Q: The target is pyridoxal phosphate homeostasis protein from Clostridia, or possibly one domain of it. Target sequence: MENYVYIENNLKSLTEEISSLAEKVGRRVTLVSVTKSGTDEELIALCRAGASDVGENRPQELVRRGTLLSEQGLSPRLHEIGNLQRNKVKYIIDRVALIHSLDSEPLAAEIDRQAKRVGRRVPVLIEINSGREEAKGGIMPECAEQFAEAVRKYENLSLSGVMTMGPALDKEEELRPYFRLTKEIFDNLEKKGYFEGDGILSMGMSDSYRVAIEEGSTLVRVGRRLFSKE
The binder is a nanobody of 122 residues. Starting sequence: EVQLQASGGGFVQPGGSLRLSCAASGATFNNYGMGWFRQAPGKEREFVSAISLGSDDTHYYADSVKGRFTISRDNSKNTVYLQMNSLRAEDTATYYCAWAHVFRGSWVYQYWGQGTQVTVSS

Here is the predicted structure of the unmutated complex.
Amino acid sequence: MENYVYIENNLKSLTEEISSLAEKVGRRVTLVSVTKSGTDEELIALCRAGASDVGENRPQELVRRGTLLSEQGLSPRLHEIGNLQRNKVKYIIDRVALIHSLDSEPLAAEIDRQAKRVGRRVPVLIEINSGREEAKGGIMPECAEQFAEAVRKYENLSLSGVMTMGPALDKEEELRPYFRLTKEIFDNLEKKGYFEGDGILSMGMSDSYRVAIEEGSTLVRVGRRLFSKE
Amino acid sequence: EVQLQASGGGFVQPGGSLRLSCAASGATFNNYGMGWFRQAPGKEREFVSAISLGSDDTHYYADSVKGRFTISRDNSKNTVYLQMNSLRAEDTATYYCAWAHVFRGSWVYQYWGQGTQVTVSS
């Protein structure tokens, strides 16, 4: 049987680093473990080692792996962190803890309809296109408040914060302006009372979480490092 | 190993009654909730009723079953019951129980039992 001590060590090391960075800024930061690079066995080992939040890009994998984890008696929170097509919402709506990628009113309406069918109010984050890249998803920064207001009409959505990926850049320091812009949007929406509960600011990935935490992130999405044997 | 065991299904005439049970075993469940869902052939699974397993005994019903179904629990047996009265043909479905944890006030249904068939027919 394969030894999964490297998964345990990687999770512990990453968690300790994030905790240290979060202490410097006086904030709690949630780690969402991005699991697409891991095998099913590595995912199970990760959750047994104490990962409380896992993220999947593809809805079908969220369902398949959620079922796999439940069969093992494991119950991490399942995050939808990828592009969510409207026709896939029905498959995840009963088990998804947080949808990070809300970026259109048609998607909001479908999540609302499906959430009502399963008796839920589902936490969602508005995805901000902080790089203003027309070929990418997300709400343009200047439209964020108008979109948040439109989301209010959906009784089965719980608007809980914002998310950004930022543009694809080589150096993490180059992402700082985009994280800062997203933090400004987050603060404005929070101050105006758009969020239910404490707001979630989901930004920062494997190559950028340190800068994202400095710029105000409350949730980071880190993956490949968790499954590295080296 | 977590198991949810749903039972109590069967055949019943319109206007009749059935009582479903869902027992949980195999792990200690924290203060969560349990829900009943149903799925008719060719349709999507839909919410029926849910009850908190905590101290406040909060419970919910889908509009289609309000006044006809009553959810209850026995925490000493880790069991939830669904009393179904005034049954109609449209209540025919496989009934599933599910165990939920709460995240940000939202019920997330992560454990699902095997279904029990309810058939309402003359």
């Amino acid at each position: 049987m394969e030894n999964y001590v490297y998964i345990e060590n990687n999770l512990k090391s990453l968690t300790e680093e994030i905790s240290s960075l979060a202490e410097k800024v006086g904030r709690r930061v949630t780690l969402v473990s991005v699991t697409k690079s891991g095998t099913d066995e590595e995912l199970i080992a990760l959750c047994r080692a104490g990962a409380s939040d896992v993220g999947e890009n593809r809805p079908q994998e969220l369902v398949r792996r959620g079922t796999l984890l439940s069969e093992q008696g494991l119950s991490p929170r399942l995050h939808e962190i990828g592009n969510l097509q409207r026709n896939k919402v029905k498959y995840i709506i009963d088990r998804v803890a947080l949808i990070h990628s809300l970026d259109s009113e048609p998607l909001a309406a479908e999540i609302d309809r499906q959430a009502k069918r399963v008796g839920r109010r589902v936490p969602v984050l508005i995805e901000i296109n902080s790089g203003r890249e027309e070929a990418k998803g997300g709400i343009m920064p200047e439209c964020a408040e108008q979109f948040a207001e439109a989301v209010r009409k959906y009784e089965n959505l719980s608007l809980s914060g914002v998310m950004t990926m930022g543009p694809a850049l080589d150096k993490e320091e180059e992402l700082r302006p985009y994280f800062r812009l997203t933090k400004e949007i987050f603060d404005n929406l929070e101050k105006k009372g758009y969020f239910e509960g404490d707001g979630i600011l989901s930004m920062g990935m494997s190559d950028s979480y340190r800068v994202a935490i400095e710029e105000g992130s409350t949730l980071v999405r880190v993956g490949r490092r968790l499954f590295s044997k080296e | 190993e977590v198991q949810l065991q749903a039972s109590g299904g069967g055949f019943v005439q319109p206007g009749g009654s059935l009582r479903l049970s869902c027992a949980a075993s195999g792990a200690t469940f924290n203060n969560y909730g349990m829900g009943w869902f149903r799925q008719a052939p060719g349709k999507e699974r839909e919410f029926v009723s849910a009850i908190s397993l905590g101290s406040d005994d909060t419970h919910y019903y889908a509009d289609s079953v309000k006044g006809r179904f009553t959810i209850s629990r026995d925490n000493s047996k880790n069991t939830v019951y669904l009393q179904m009265n005034s049954l109609r043909a449209e209540d025919t479905a496989t009934y599933y129980c599910a165990w939920a944890h709460v995240f940000r006030g939202s019920w997330v249904y992560q454990y699902w039992g095997q279904g029990t068939q309810v058939t309402v027919s003359s």
Both chains are numbered sequentially from their first residue. Where on the target does the nanobody sit, and how do we know?

A: The site is a mixed surface. It has basic residues (R77, R95, R117, R120, R121), acidic ones (D94, E196, D198), small polar ones (S70, S75, S160) and nonpolar patches around A97, V118, P123 and I200. The binder's CDR3 covers most of it, while framework residues F37, E44, R45 and F47 meet the stretch from R117 to G119. Structures and binding outcomes alike come from a computational model that scores predicted interfaces, and nothing here is measured.

Q: The first step is the mutation R104G, in CDR3. In the starting design, R104's side chain hydrogen-bonds to the target's S160 and to the backbone of E196 and D198, and it also packs against I200. What happens when that side chain is removed?

A: R104G is predicted to be strongly deleterious, so the starting design remains the current lead. The model gives no reliable placement for G104, so no new contacts can be read. The likely reason is that glycine has no side chain with which to replace any of arginine's contacts.

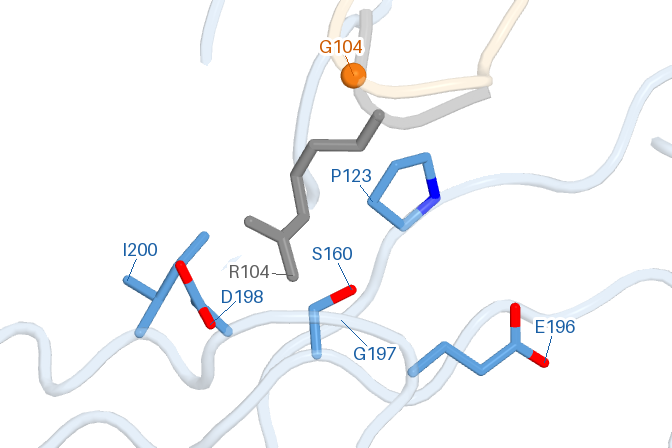
Close-up of R104G, with the old side chain in gray, the new one in orange and the target's S160, E196, D198 and I200 among the residues in blue. Throughout, dashed lines are the polar contacts of just the one model drawn; the text counts only contacts that most of the models share.

Q: Next is Y111Q, near the end of CDR3. Y111 packs against the target's S70 and S75. How does glutamine compare with the aromatic ring?

A: Predicted affinity increases, and Y111Q is carried forward in the new current lead. The contacts don't explain why: Q111 makes only slight contact with S70, and neighboring Q110 loses its packing on S75. An interface can be predicted to improve while its list of contacts gets shorter.

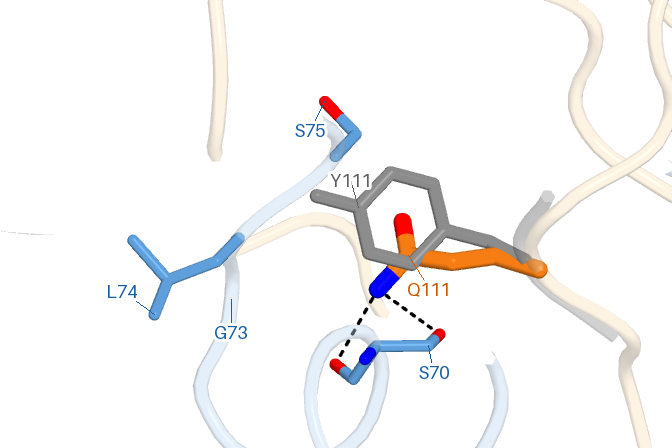
Close-up of Y111Q beside the target's S70, G73, L74 and S75.

Q: The following step is Y109L. In the current lead, Y109 shares a backbone-to-backbone hydrogen bond with the target's D94, and its side chain packs on R120. Can leucine stand in for tyrosine?

A: The model predicts this mutation to be deleterious, though less severely than R104G, and the lead doesn't change. L109 keeps the backbone bond to D94 and packs on that residue, but contact with R120 is gone. R104 and V108 pick up some packing on P123 and A97, while Q110 and W112 lose contacts. Leucine probably can't replace the interaction between an aromatic ring and a positively charged arginine.

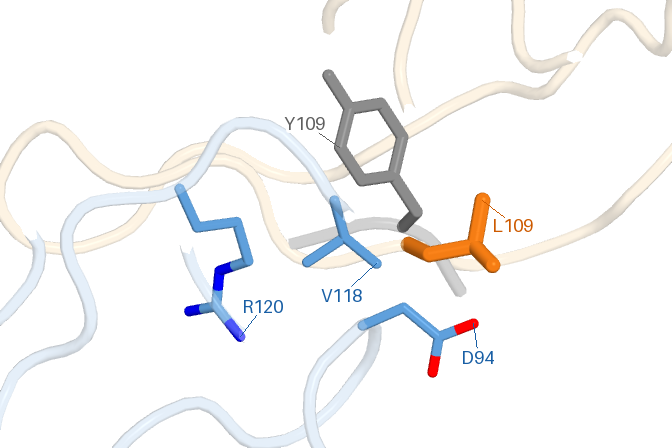
Close-up of Y109L with the target's D94, V118 and R120.

Q: Now two mutations arrive together, F103Y and R104S. F103 packs on the target's R77 and A97. R104 bonds through its side chain to the backbone of E196 and D198 and packs on I200. What does the pair do?

A: Predicted affinity decreases sharply, and the current lead stands. Neither new side chain is placed reliably, so their contacts stay unknown. Serine is much shorter than arginine and uncharged, which may account for much of the loss, but the pair can't show what F103Y contributes.

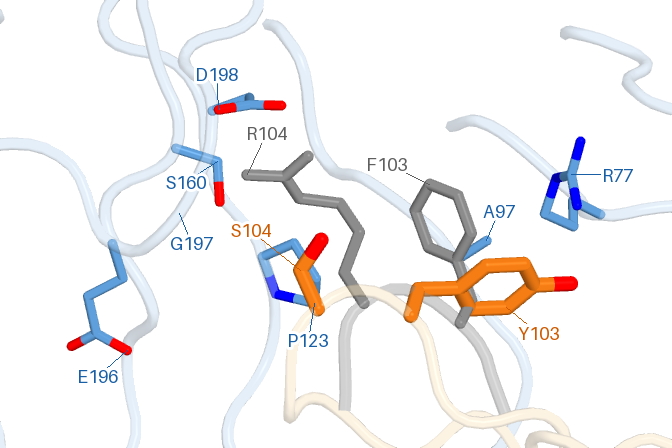
Close-up of F103Y and R104S, with the target's R77, A97, S160, E196 and D198 among the residues drawn.

Q: Another pair: F103I and Y109K. F103 is still on R77 and A97, while Y109 has its backbone bond to D94 and its packing on R120. Does this combination hold up?

A: No, it is predicted to be strongly deleterious, and neither mutation is kept. The model is unsure where I103 and K109 sit. One plausible factor is that K109 brings a positive charge close to the target's R120, which is also positive. The two changes were not separated, so I103's share is open.

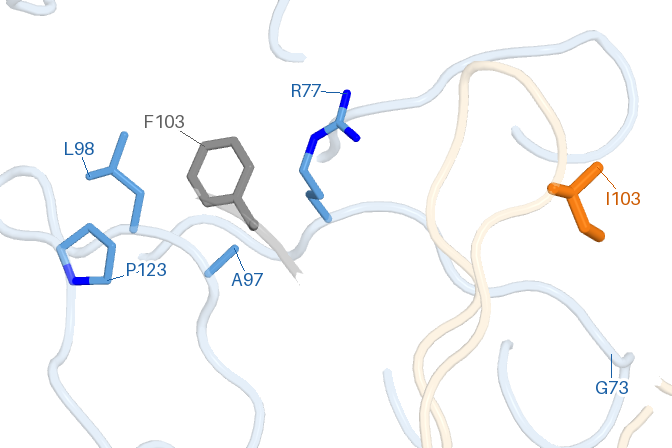
Close-up of F103I, the variant laid onto the earlier design's pose, near the target's R77, A97 and P123.

Q: The next step combines F103Y with R104D. The original residues have the same contacts as before: F103 on R77 and A97, R104 on the backbone of E196 and D198 and on I200. What if position 104 becomes acidic?

A: This pair also brings a large drop in predicted affinity, leaving the lead as it was. No dependable contacts can be assigned to Y103 or D104. Aspartate reverses the charge at 104 in a neighborhood that includes the acidic E196 and D198, so repulsion is a reasonable suspicion. F103Y again can't be judged separately.

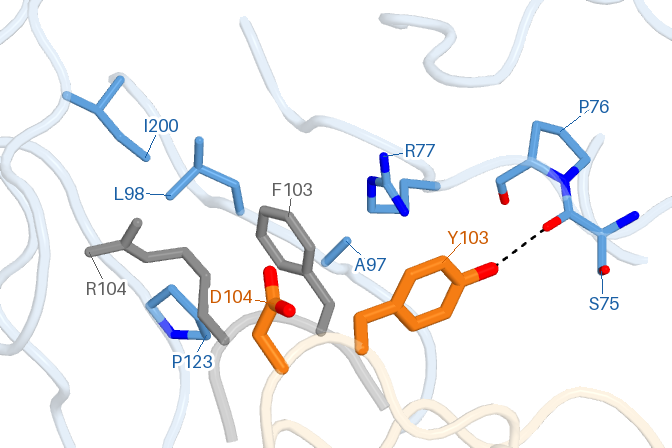
Close-up of F103Y and R104D, with the target's R77, A97, P123 and I200 among the residues drawn.

Q: R104T comes alone. The arginine it replaces reaches the backbone of the target's E196 and D198 and packs on I200. Is threonine, with its hydroxyl and methyl groups, enough?

A: It is predicted to be strongly deleterious, so R104 stays in the current lead. The position of T104 is too uncertain to list contacts. Threonine is polar but short and uncharged, and it probably can't cover the ground that arginine does.

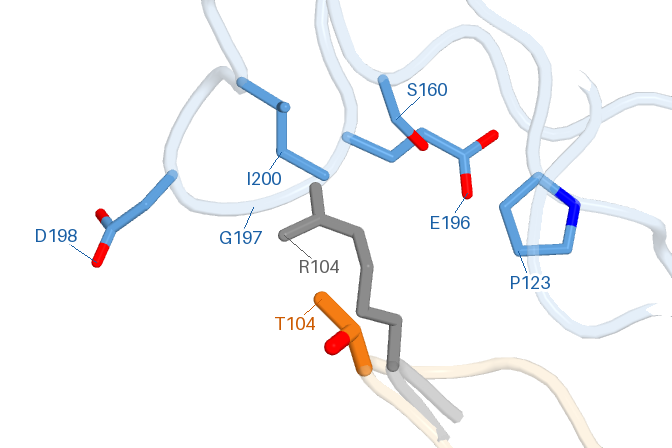
Close-up of R104T with the target's S160, E196, D198 and I200 among the residues drawn.

Q: Next, F103Y is paired with Y109S. F103 packs on R77 and A97, and Y109 combines its backbone bond to D94 with packing on R120. How does this pair fare?

A: Predicted affinity falls steeply, and the pair is dropped. Here the new contacts are readable. Y103 packs on R77, A97 and also P123, so the added hydroxyl doesn't push the ring off its patch. S109 keeps the backbone bond to D94 but loses R120, and Q110 loses a bond to the backbone of P76. Serine is probably too small to replace tyrosine's packing, though the pair doesn't prove that 109 is the whole cause.

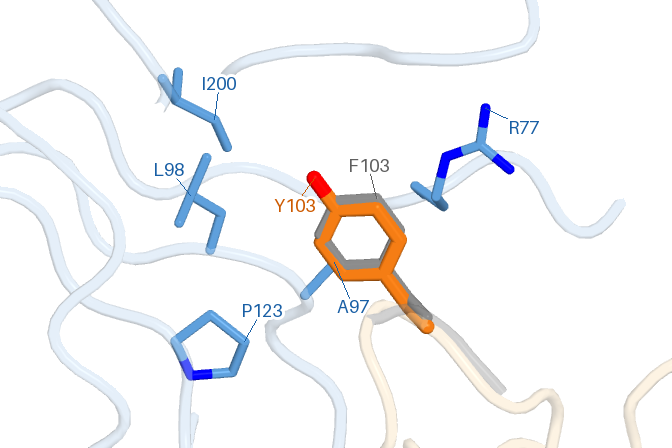
Close-up of F103Y with the target's R77, A97 and P123 among the residues drawn.

Q: The next pair is S106F and Y109F. S106's side chain hydrogen-bonds to the target's R120 and to the backbone of R121, and the residue packs on P123. Y109 keeps its roles at D94 and R120. What do two phenylalanines do?

A: They are predicted to be strongly deleterious together, and the lead is unchanged. The model can't place either ring with confidence. Phenylalanine at 106 is both larger than serine and unable to hydrogen-bond through its side chain, which is a likely problem. How much Y109F adds is unresolved.

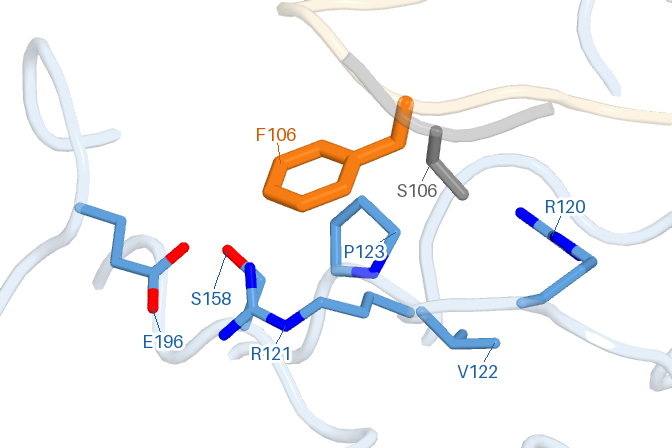
Close-up of S106F with the target's R120, R121 and P123 among the residues drawn.

Q: V108Q is a single mutation in the middle of the CDR3 contact region. V108 packs on the target's R95. Does a longer, polar side chain suit that spot?

A: The prediction is a large loss of affinity, so V108 is retained. The binder shifts in its predicted pose, and Q108 grazes R77, D94, R95, V96, A97 and R120 without settling firmly on any of them. Q110 also loses its bond to the backbone of P76. Swapping a compact nonpolar side chain for a longer polar one probably disturbs the local fit.

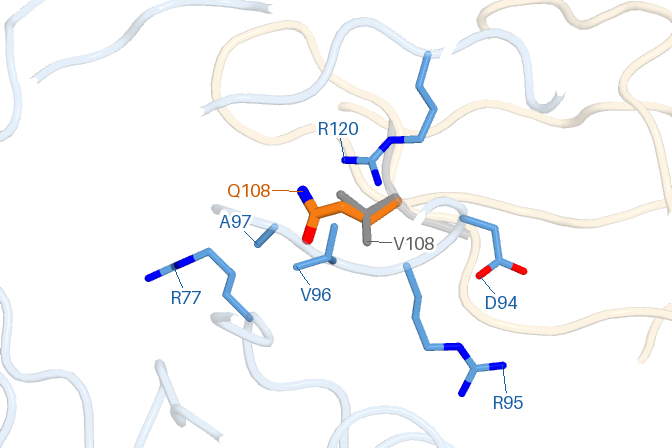
Close-up of V108Q with the target's R77, D94, R95, A97 and R120 among the residues drawn.

Q: S106W now changes position 106 alone. S106 bonds to R120 and to the backbone of R121, and packs on P123. What does tryptophan do there?

A: It is predicted to be strongly deleterious, and serine remains. No trustworthy set of contacts emerges for W106. The likely reason is size: tryptophan is far bulkier than the serine that fits here.

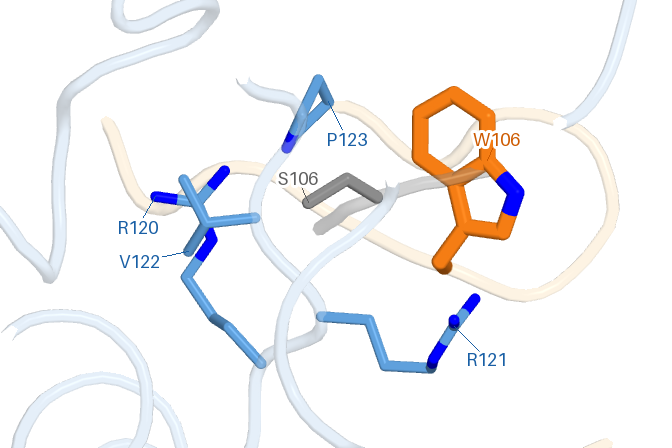
Close-up of S106W, the variant laid onto the earlier design's pose, with the target's R120, R121, V122 and P123.

Q: Next come R104Q and Q110I together. R104 bonds to the backbone of E196 and D198 and packs on I200. Q110 makes a backbone hydrogen bond to S70, and its side chain bonds to the backbone of P76. What is the result?

A: Predicted affinity drops heavily, and neither change is adopted. Q104 retains only a light touch on I200, and I110 does little more than brush S70 and S75. Each replacement gives up something useful, charge at 104 and side-chain polarity at 110, but the pair can't divide the blame.

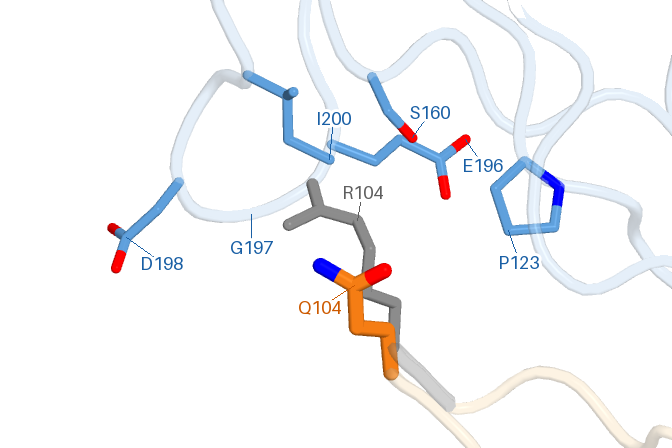
Close-up of R104Q with the target's S160, E196, D198 and I200 among the residues drawn.

Q: H101Y and W107L are the next pair. In the current lead, H101 hydrogen-bonds to the target's S75 and packs on it, while W107 makes a backbone hydrogen bond to R120. How does the model rate them?

A: The pair is predicted to be beneficial, and both mutations join the current lead. Y101 now packs on R77, and L107 keeps the backbone bond to R120. W99 gains packing on S75, F103 and R104 gain packing on P123, and Q110 loses its bond to the backbone of P76. An aromatic ring against R77's positive charge is a plausible gain, but the two mutations weren't tested apart, so neither gets the credit.

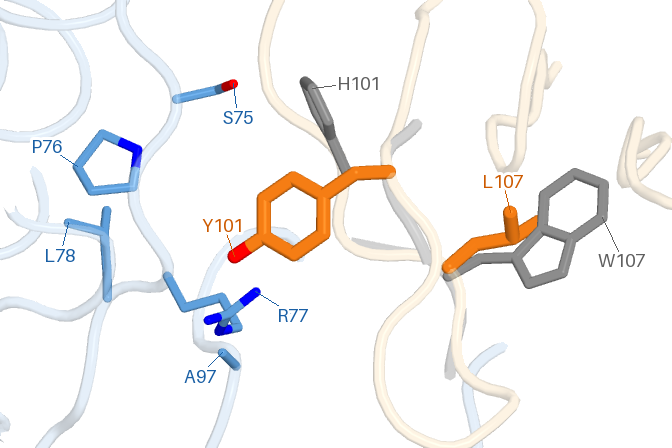
Close-up of H101Y and W107L with the target's S75, P76, R77, L78 and A97.

Q: S52T moves away from CDR3 into CDR2. S52 has no steady contact with the target. Does the extra methyl group matter?

A: It is predicted to be neutral, and the lead keeps S52. T52 has no steady target contact either, which fits a small change made away from the interface.

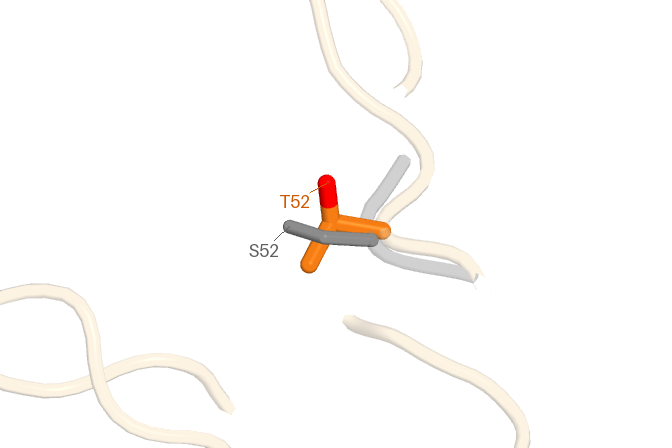
Close-up of S52T, where no target residue is close enough to be drawn.

Q: Next, Y32N in CDR1 is combined with Q111Y, which restores the starting residue at 111. Y32 has no steady target contact, and Q111 packs on S70. What does this pair do in the present background?

A: Predicted affinity increases, and both mutations enter the current lead. Y111 packs on S70 as Q111 did, and N32 still has no steady contact. Nearby, Q110's side chain gains hydrogen bonds to S70 and to the backbone of L74, while W99 loses S75 and V108 loses A97. The new bonds may help, but the contacts don't show which mutation is responsible.

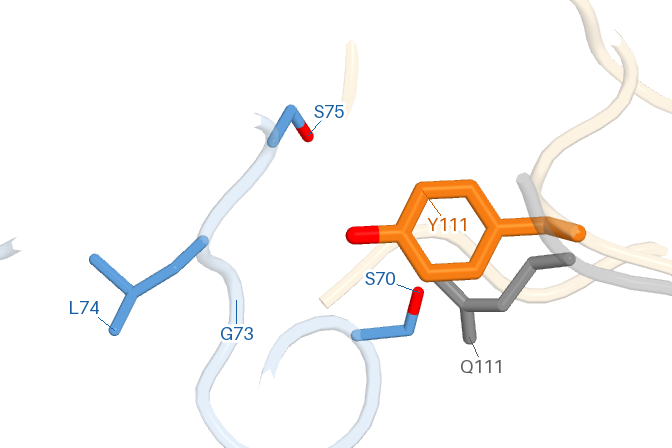
Close-up of Q111Y with the target's S70, G73, L74 and S75.

Q: Now S106E is paired with Y109F. S106 bonds to R120 and to the backbone of R121, and Y109 has its backbone bond to D94 and its packing on R120. Could an acidic side chain suit this basic patch?

A: The pair is predicted to be strongly deleterious, so it isn't carried forward. E106 does form a salt bridge with R121 and packs on it, and R45 gains one with D94. But E44 loses its salt bridge with R117, Q110 loses its bonds to S70 and L74, and F109 only skims D94 and R95. The new charge pairs probably don't make up for the contacts lost elsewhere.

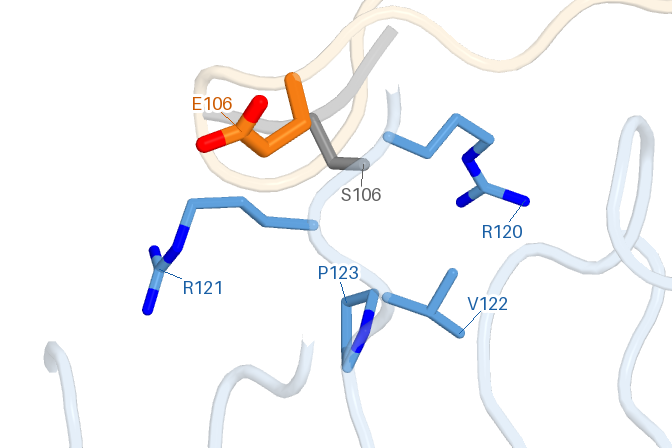
Close-up of S106E with the target's R120, R121, V122 and P123.

Q: Which design is best overall, then?

A: The lead that came out of the step with Y32N and Q111Y. It differs from the start by Y32N, H101Y and W107L, since position 111 is tyrosine again, and it is predicted to bind far better than the start. Final sequence: EVQLQASGGGFVQPGGSLRLSCAASGATFNNNGMGWFRQAPGKEREFVSAISLGSDDTHYYADSVKGRFTISRDNSKNTVYLQMNSLRAEDTATYYCAWAYVFRGSLVYQYWGQGTQVTVSS

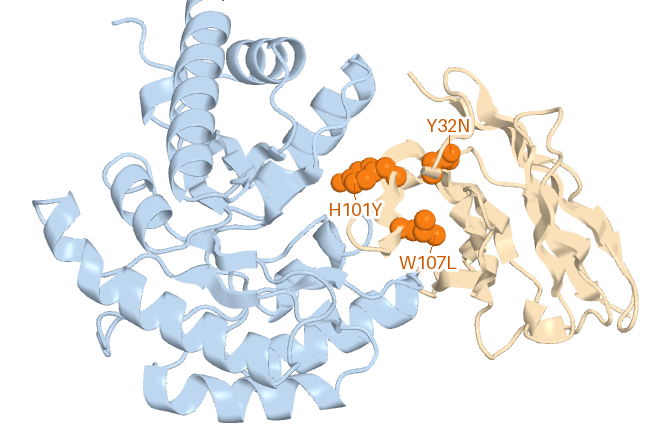
The whole final complex, with the target in pale blue, the binder in pale orange and the side chains that differ from the start as orange spheres.

Q: What does this target want from a binder?

A: The predictions favor keeping a few CDR3 positions as they are. Position 104 wants arginine, whose long, charged side chain serves S160, the backbone of E196 and D198, and I200. Glycine and threonine each fail there alone, and serine, aspartate and glutamine fail in pairs.

Position 106 wants a small polar residue beside R120 and R121. Tryptophan fails alone, and phenylalanine and glutamate fail alongside Y109F. At 108, compact, nonpolar valine is favored over glutamine, the only alternative tried.

Position 109 favors tyrosine, which packs on R120. Leucine is worse alone, while lysine, serine and phenylalanine appear only in losing pairs. F103 fills the patch at R77, A97 and P123, but its replacements were never tested alone, so keeping it is merely the cautious choice.

Elsewhere there is more freedom. Tyrosine at 101 with leucine at 107 is favored as a pair. Q110 offers useful polar contacts to S70 and L74. Position 111 has no fixed preference, as glutamine helped in one background and tyrosine, together with Y32N, in another. The framework contacts of F37, E44, R45 and F47 around R117 to G119 persist in the final design, but no mutation tested them.

What to avoid, then, is shortening or recharging 104, adding bulk or acid at 106, putting glutamine at 108, and giving up the tyrosine at 109. A new salt bridge is no guarantee of a better design if the surrounding contacts come apart.